# Shaping an antibody interface against Rap1a

An aspartate on a helix of the target, a Rap1a immunity protein domain-containing protein from Hyphomicrobiales, offers a negative charge to an approaching antibody Fv. All structures and outcomes here are computed, and none has been confirmed by experiment.

Target: MPHLPRLSSGRSQALGLALSLLAGTQANAQSAGDVLDKMTPEQSTSYINGVVEGLAYARWLQDKPDRTGMACIYDWNYGDDAKANSRRLIAWLERHPDKPVGALVHTLIKKDCGA

Starting Fv: VH: QVQLKESGPGILQPSQTLSLTCSFSGFSRPADDIRMSWIRQPSGKGLEWLAHILDDDRKYYNPSLKSRLKISKDTSNNQVFLKITSVDTADTATYYCVQNRGKYWGQGTSVTVSS VL: DIVLTQSPGSLAVSLGQRATISCRASESLSMQYFNGLHWYQQKPGQPPKLLIYRGDLRASGIPDRFSGSGSRTDFTLTINPVEADDVATYYCQQDYSRPYTFGAGTKLEIK

Structure prediction before any mutation:
Amino acid sequence: MPHLPRLSSGRSQALGLALSLLAGTQANAQSAGDVLDKMTPEQSTSYINGVVEGLAYARWLQDKPDRTGMACIYDWNYGDDAKANSRRLIAWLERHPDKPVGALVHTLIKKDCGA
Amino acid sequence: QVQLKESGPGILQPSQTLSLTCSFSGFSRPADDIRMSWIRQPSGKGLEWLAHILDDDRKYYNPSLKSRLKISKDTSNNQVFLKITSVDTADTATYYCVQNRGKYWGQGTSVTVSS
Amino acid sequence: DIVLTQSPGSLAVSLGQRATISCRASESLSMQYFNGLHWYQQKPGQPPKLLIYRGDLRASGIPDRFSGSGSRTDFTLTINPVEADDVATYYCQQDYSRPYTFGAGTKLEIK
């Protein structure tokens, strides 16, 4: 009988490669250090606002037709407390330069706007 | 506990190349070396930003001197370098290396360009 | 390039009084998440020392008699009360846009 190591292991090797690719793609997420030190202020502002607005829309998809959570997130970033919240966010990013911005923004929004 | 120390030639003649070294220690990796900068100050005058280098080797230069400036680093020896080609008397200054957006400064090294 | 104009160029203040130093930028240094204006103190023969960053945040170890205020193009460093140890030159600096630039400095003296 011929040796068949390549036939039977192809799917297991594909799973292993997929897990490696997933780990590699996670390494491409923008860290707090990337946003603070490697982008222009315009790029950083657009990136952070994109993250916040994405979180707001995801909250709407979870809660629809209830808009309370989404509105809280928009007001958190653009409302009367936006200046104070922006300062808290930047201080938070400075303490965690290796963490993804999405995770750090979500933590503060969850604290102030719930899940 | 972060320490920065500049070294350089002290005295040069016009048309020579100025080579500066910044040696650093006591940092927390990698956040403390994400951005390293060179700034100069002519005697009794103001401060001028020259260049910075990021931990991913991206380099940025003051356009007024860009063609004459080269910044580089040696991560294994905790050193950052600056070269200024074709010096003249206007390059006479104290040169500082600066870390972490100005949180840490070296003592400075005095450079005099005289004929 | 963003020009920072400091005023006054020098001032003399009695011990215990308030000193006010202004920095005006040729372009806005503020965006929603970022204030790119910083203040440094420099004593003769020493490197600059960071006092205030992002417009109004005190650096570690800086006493609360140093404060910063302002936004966009108009910024103020306040020293209240002034002490003998505050004799120095004060610089504003922006890192909002490359090339990063400094003000010309303000010398503080005790009269």
């Amino acid at each position: 009988m011929p040796h068949l190591p390549r036939l039977s292991s192809g799917r297991s090797q594909a799973l292993g490669l997929a897990l490696s690719l997933l780990a590699g793609t996670q390494a491409n997420a923008q860290s707090a250090g990337d946003v603070l030190d490697k982008m222009t202020p315009e790029q950083s502002t657009s990136y952070i606002n994109g993250v916040v607005e994405g979180l707001a829309y995801a909250r709407w998809l979870q809660d629809k037709p209830d808009r309370t959570g989404m509105a809280c997130i928009y007001d958190w970033n653009y409302g009367d407390d936006a200046k104070a919240n922006s300062r808290r966010l930047i201080a938070w990013l400075e303490r965690h330069p290796d963490k993804p911005v999405g995770a750090l923004v979500h933590t503060l929004i969850k604290k102030d706007c719930g899940a | 506990q972060v320490q920065l120390k500049e070294s350089g030639p002290g005295i040069l003649q016009p048309s020579q190349t100025l080579s500066l070294t910044c040696s650093f220690s006591g940092f927390s990796r990698p956040a403390d070396d994400i951005r390293m900068s060179w700034i100069r100050q002519p005697s009794g005058k103001g401060l001028e930003w020259l260049a910075h280098i990021l931990d991913d080797d991206r380099k940025y230069y003051n356009p007024s001197l860009k063609s004459r400036l080269k910044i580089s680093k040696d991560t294994s020896n905790n050193q950052v370098f600056l070269k200024i080609t074709s010096v003249d008397t206007a390059d006479t200054a104290t040169y500082y290396c600066v870390q972490n957006r100005g949180k840490y400064w070296g003592q400075g090294t005095s450079v005099t360009v005289s004929s | 390039d963003i020009v920072l104009t400091q005023s006054p160029g020098s001032l003399a203040v009695s011990l215990g009084q308030r000193a006010t130093i202004s920095c005006r930028a040729s372009e806005s240094l503020s965006m929603q998440y970022f204030n790119g204006l910083h203040w440094y103190q420099q004593k003769p023969g020493q490197p600059p020392k960071l006092l205030i960053y992002r417009g109004d945040l005190r650096a570690s170890g800086i006493p609360d008699r140093f404060s910063g205020s302002g936004s966009r193009t108009d910024f103020t460093l306040t020293i209240n009360p002034v002490e003998a140890d505050d004799v120095a030159t004060y610089y504003c600096q922006q890192d909002y846009s490359r090339p990063y630039t400094f003000g010309a400095g303000t010398k503080l003296e005790i009269k």

Numbering is sequential along each chain. Antibody residues are marked heavy or light, and their partners belong to the target. The aspartate, target D37, initially meets heavy I34 and R101. Each variant is built on the incumbent, the best design so far, and compared with it.

## 1. Heavy R101F and light Q32Y/R54W

Predicted binding is far weaker. In the incumbent, heavy R101 and light R54 form salt bridges with target D37 and E94, while light Q32 hydrogen-bonds to target N77. Neutral aromatics cannot form salt bridges, but the variant has no reliable placement, and no single edit can be blamed.

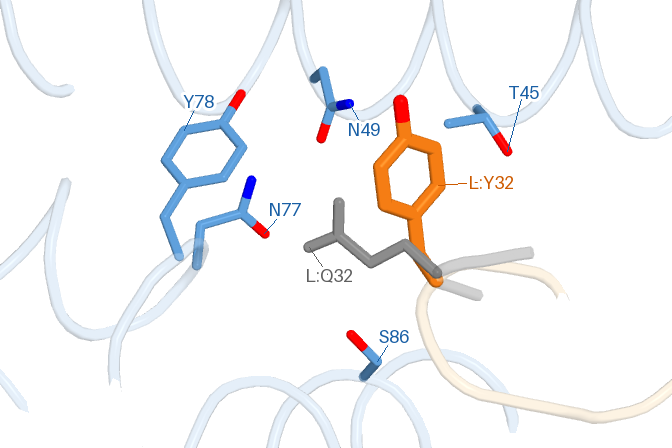
Light Q32Y laid onto the incumbent's pose near target N49, N77 and Y78, with the old side chain gray, the new one orange and target residues blue. Throughout, dashed lines are the polar contacts of just the one model drawn; some don't hold up in repeat predictions, and the text doesn't count them.

## 2. Heavy R101H and light Y33L/D56E

This variant ranks far lower, and its pose is uncertain. Light Y33, in CDR-L1, normally rests against target T45, I48, N49, S86, L89 and I90 and hydrogen-bonds to N49 and N77. Leucine cannot make those side-chain bonds. The accompanying edits may also disturb the salt bridges from heavy R101 to target D37 and light D56 to target R87.

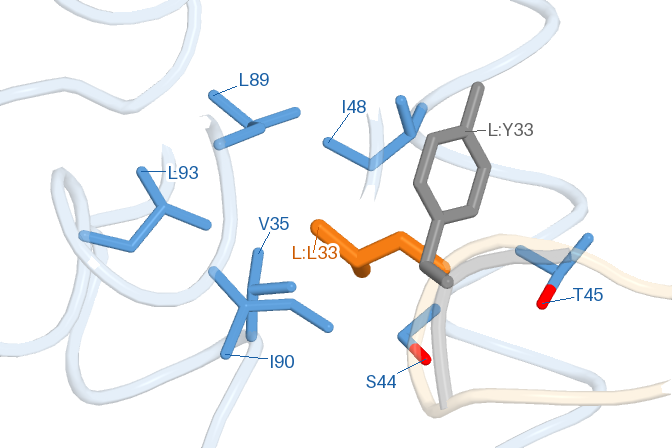
Light Y33L beside target T45, I48, L89 and I90.

## 3. Heavy L54V

Predicted affinity falls sharply. Heavy L54, in CDR-H2, lies against target K38, and shorter, β-branched valine may fit that surface poorly. The variant cannot be placed with confidence, a larger effect than this modest contact explains.

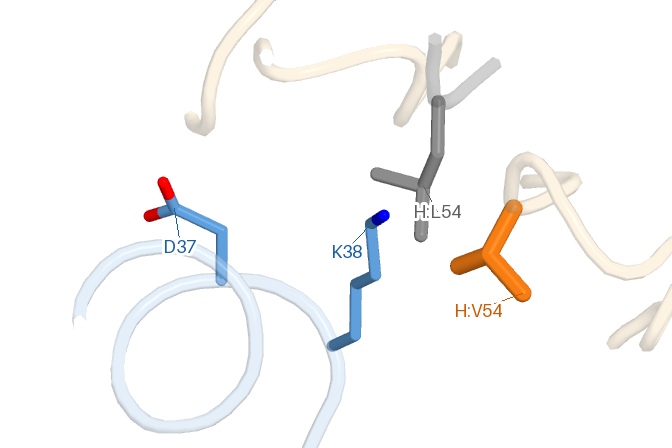
Heavy L54V near target D37 and K38.

## 4. Heavy I34F/D55F/R58P

Predicted binding is stronger, and this variant becomes the incumbent. Heavy I34 had touched target G33 and D37, heavy D55 had paired with target K38, and heavy R58 had hydrogen-bonded to the K38 backbone. Neither phenylalanine keeps a consistent contact, and the proline only grazes K38.

Heavy L54 now reaches target D37, but heavy D33 and D56 approach like charges on target D37 and D34, respectively. The contacts do not explain the gain, which belongs to the edits jointly.

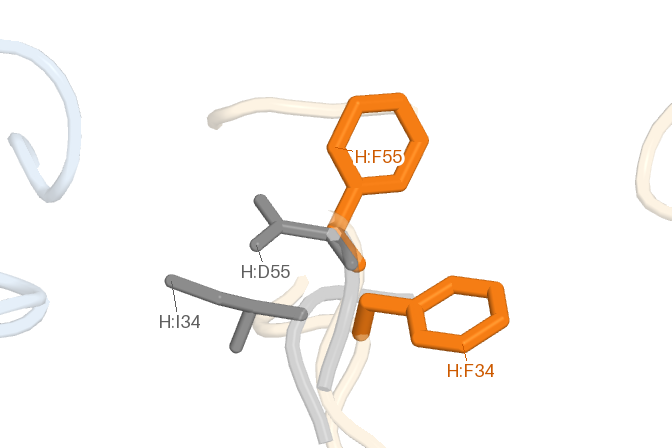
Heavy I34F/D55F, with the old binder laid onto the new pose and no target residue close enough to draw.

## 5. Light Y33V

This edit is expected to reduce affinity greatly. Valine lacks both the ring that covers target I48, L89 and I90 and the hydroxyl available to N49 and N77. No dependable pose remains, suggesting that the tyrosine anchors the light chain.

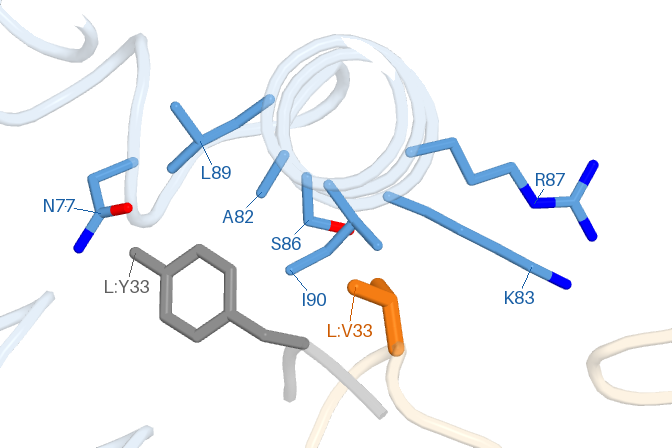
Light Y33V laid onto the incumbent's pose near target N77, S86, L89 and I90.

## 6. Heavy Y60L

The variant is far inferior by the score, with an unresolved binding position. Heavy Y60 only brushes target D37 and K38, so direct contacts explain little. Its ring may instead support CDR-H2.

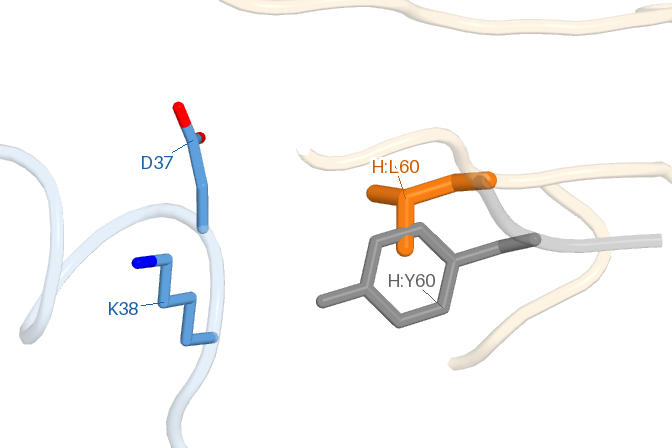
Heavy Y60L near target D37 and K38.

## 7. Heavy F34R

Predicted affinity rises, and the edit is carried forward. Where phenylalanine had no lasting partner, this CDR-H1 arginine touches target G33 and P97 and forms salt bridges with D37 and D98. Its length plausibly lets it span helix and loop.

Heavy A31 also meets target P97, heavy R101 bonds to the target L36 backbone, and heavy D33 no longer crowds target D37. Lost in exchange are the salt bridge from heavy R29 to target D98 and a hydrogen bond from light R98 to the target D37 backbone.

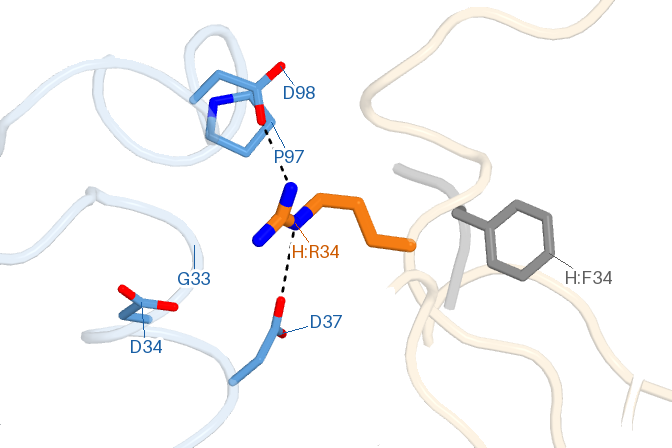
Heavy F34R among target G33, D37, P97 and D98.

## 8. Light M31K

The variant ranks higher and takes over as incumbent. Methionine lay against target P41, E42 and T45, whereas lysine touches only P41 and T45. A positive charge might suit the acidic neighborhood, but no salt bridge appears, and the contacts leave the improvement unexplained.

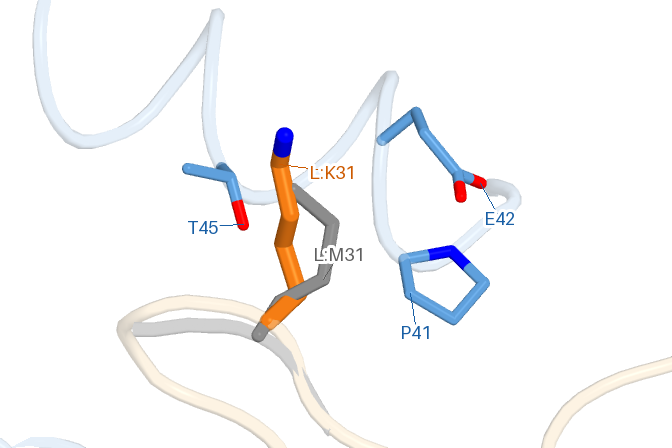
Light M31K beside target P41, E42 and T45.

## 9. Heavy L54R

Predicted binding is weaker. Arginine gives up leucine's contact with target K38, gaining salt bridges with D34 and D37 and a hydrogen bond to the G33 backbone. However, heavy R34 loses its bridge to target D37, heavy D56 its bridge to target K38, and heavy A31 its contact with target P97. The new charge seems to displace existing interactions. Like valine, arginine may fit here less well than leucine.

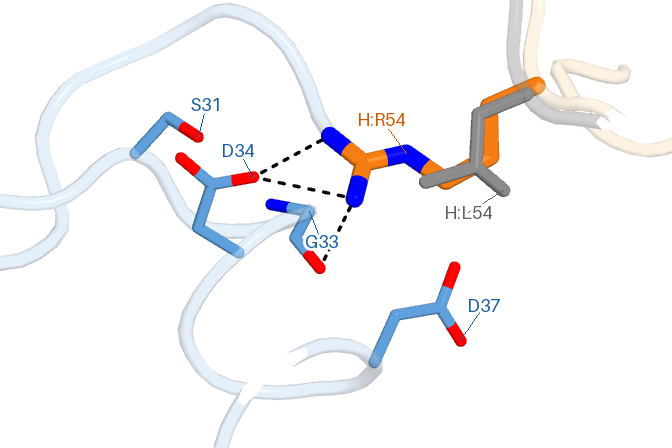
Heavy L54R near target G33, D34 and D37, with the old binder laid onto the new pose.

## 10. Heavy R34W

Predicted affinity is essentially unchanged, so arginine stays. Tryptophan trades the salt bridges for a hydrogen bond to target D37 and contact with G33, P97 and D98. Smaller gains and losses occur elsewhere. Charge therefore appears optional: arginine and tryptophan both combine reach with a hydrogen-bond donor, which phenylalanine lacks.

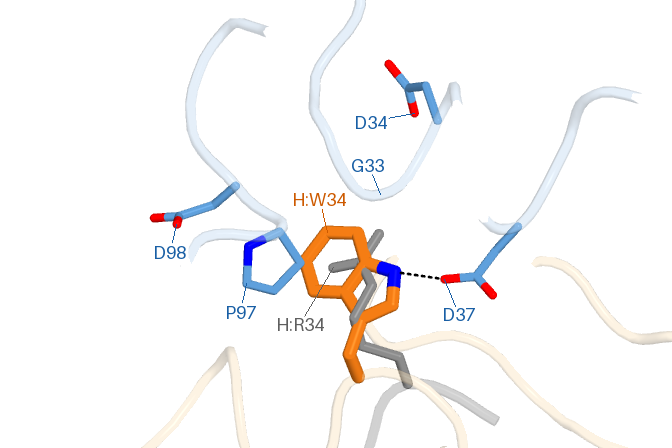
Heavy R34W among target G33, D37, P97 and D98.

## 11. Light K31T/Q32W/Y33V

Together, these edits are expected to cut affinity steeply. Light T31 adds a hydrogen bond to target T45, but light W32 only skims the surface, losing glutamine's bonds to target N49 and the N77 backbone. Light V33 retains contact with just target T45 and I90. The loss is consistent with light Y33V alone, though the other edits may contribute.

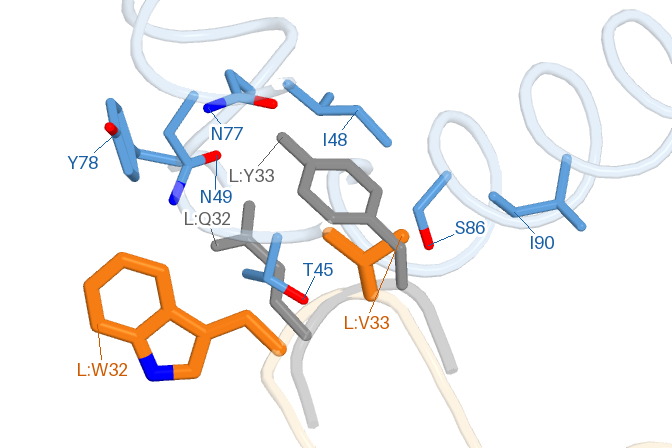
Light Q32W/Y33V near target T45, N49, N77 and I90.

## 12. Light Y33W/D56P/Y96G

The variant ranks much lower and has no trustworthy pose. Tryptophan changes the shape of light Y33, proline removes the charge paired with target R87, and glycine deletes the CDR-L3 side chain that touches target P41 and hydrogen-bonds to E42. Any of these could matter.

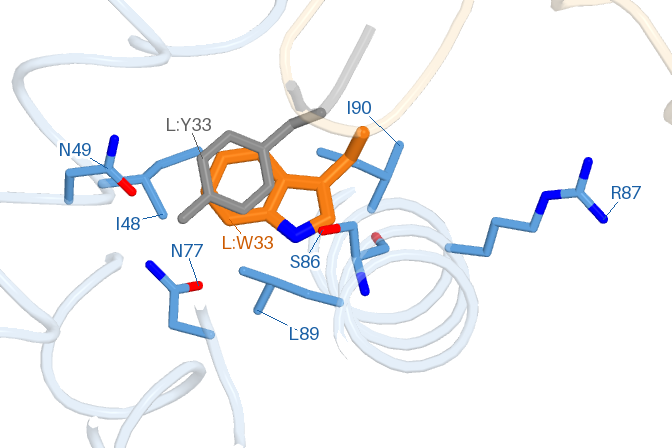
Light Y33W laid onto the incumbent's pose near target I48, N49, N77 and I90.

## 13. Heavy Y60W

The variant ranks about level, and the incumbent stands. Tryptophan, like tyrosine, stays at the fringe near target K38, while light R98 regains its bond to the target D37 backbone. Given the leucine result, an aromatic ring here may matter mainly as support.

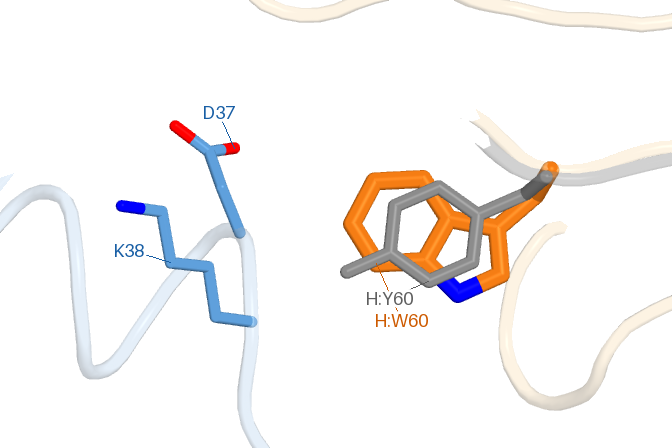
Heavy Y60W near target D37 and K38.

## 14. Heavy R35E and light Y33K/R54Y

Predicted affinity drops heavily, and the pose is again uncertain. Heavy R35 had formed a salt bridge with target D37, which glutamate would repel. Lysine brings charge to the largely hydrophobic seat of light Y33, and light R54Y removes the partner of target E94. These effects cannot be separated.

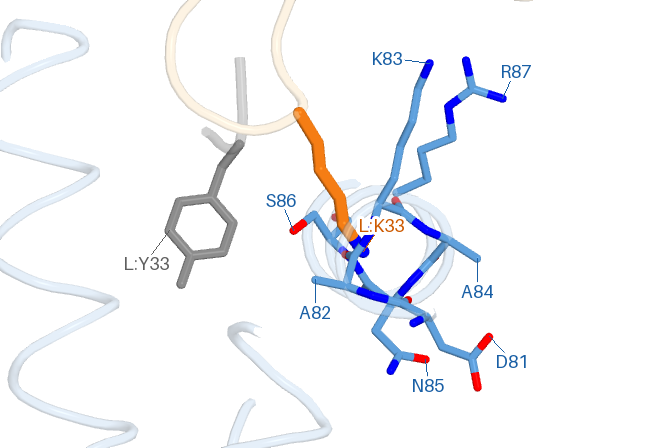
Light Y33K laid onto the incumbent's pose near target K83, S86 and R87.

## What the target wants

The best design is variant 8, carrying heavy I34R/D55F/R58P and light M31K. It ranks far above the start, with a confidently predicted interface.

Final Fv: VH: QVQLKESGPGILQPSQTLSLTCSFSGFSRPADDRRMSWIRQPSGKGLEWLAHILFDDPKYYNPSLKSRLKISKDTSNNQVFLKITSVDTADTATYYCVQNRGKYWGQGTSVTVSS VL: DIVLTQSPGSLAVSLGQRATISCRASESLSKQYFNGLHWYQQKPGQPPKLLIYRGDLRASGIPDRFSGSGSRTDFTLTINPVEADDVATYYCQQDYSRPYTFGAGTKLEIK

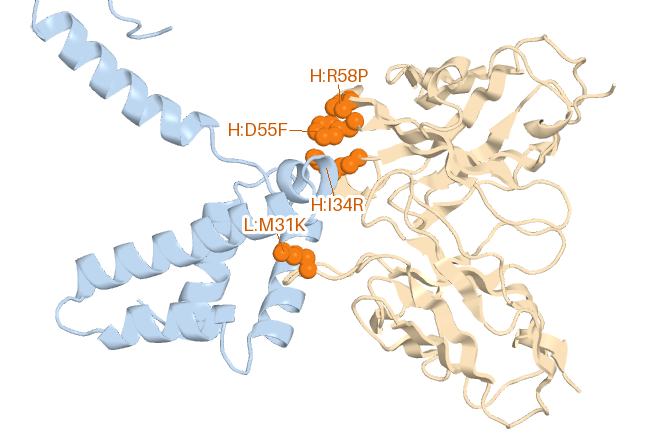
The final complex, with the target pale blue, the binder pale orange and side chains that differ from the start as orange spheres.

The predictions favor tyrosine at light 33, covering target I48, L89 and I90 while bonding to N49 and N77. Every variant replacing it fares far worse, although only valine is tested alone. Around it, the favored design has lysine at light 31, polar light Q32, and aromatic light F34 and Y96 against target P41. Light R54 and D56 complement target E94 and R87.

On the heavy chain, R34, R35 and R101 surround target D37 with positive charge, though tryptophan serves about equally at heavy 34. Leucine is preferred at heavy 54 and an aromatic ring at heavy 60. The predictions argue against shrinking either side chain, adding another arginine at heavy 54, or combining edits that strip away the salt bridges to target D37 and E94.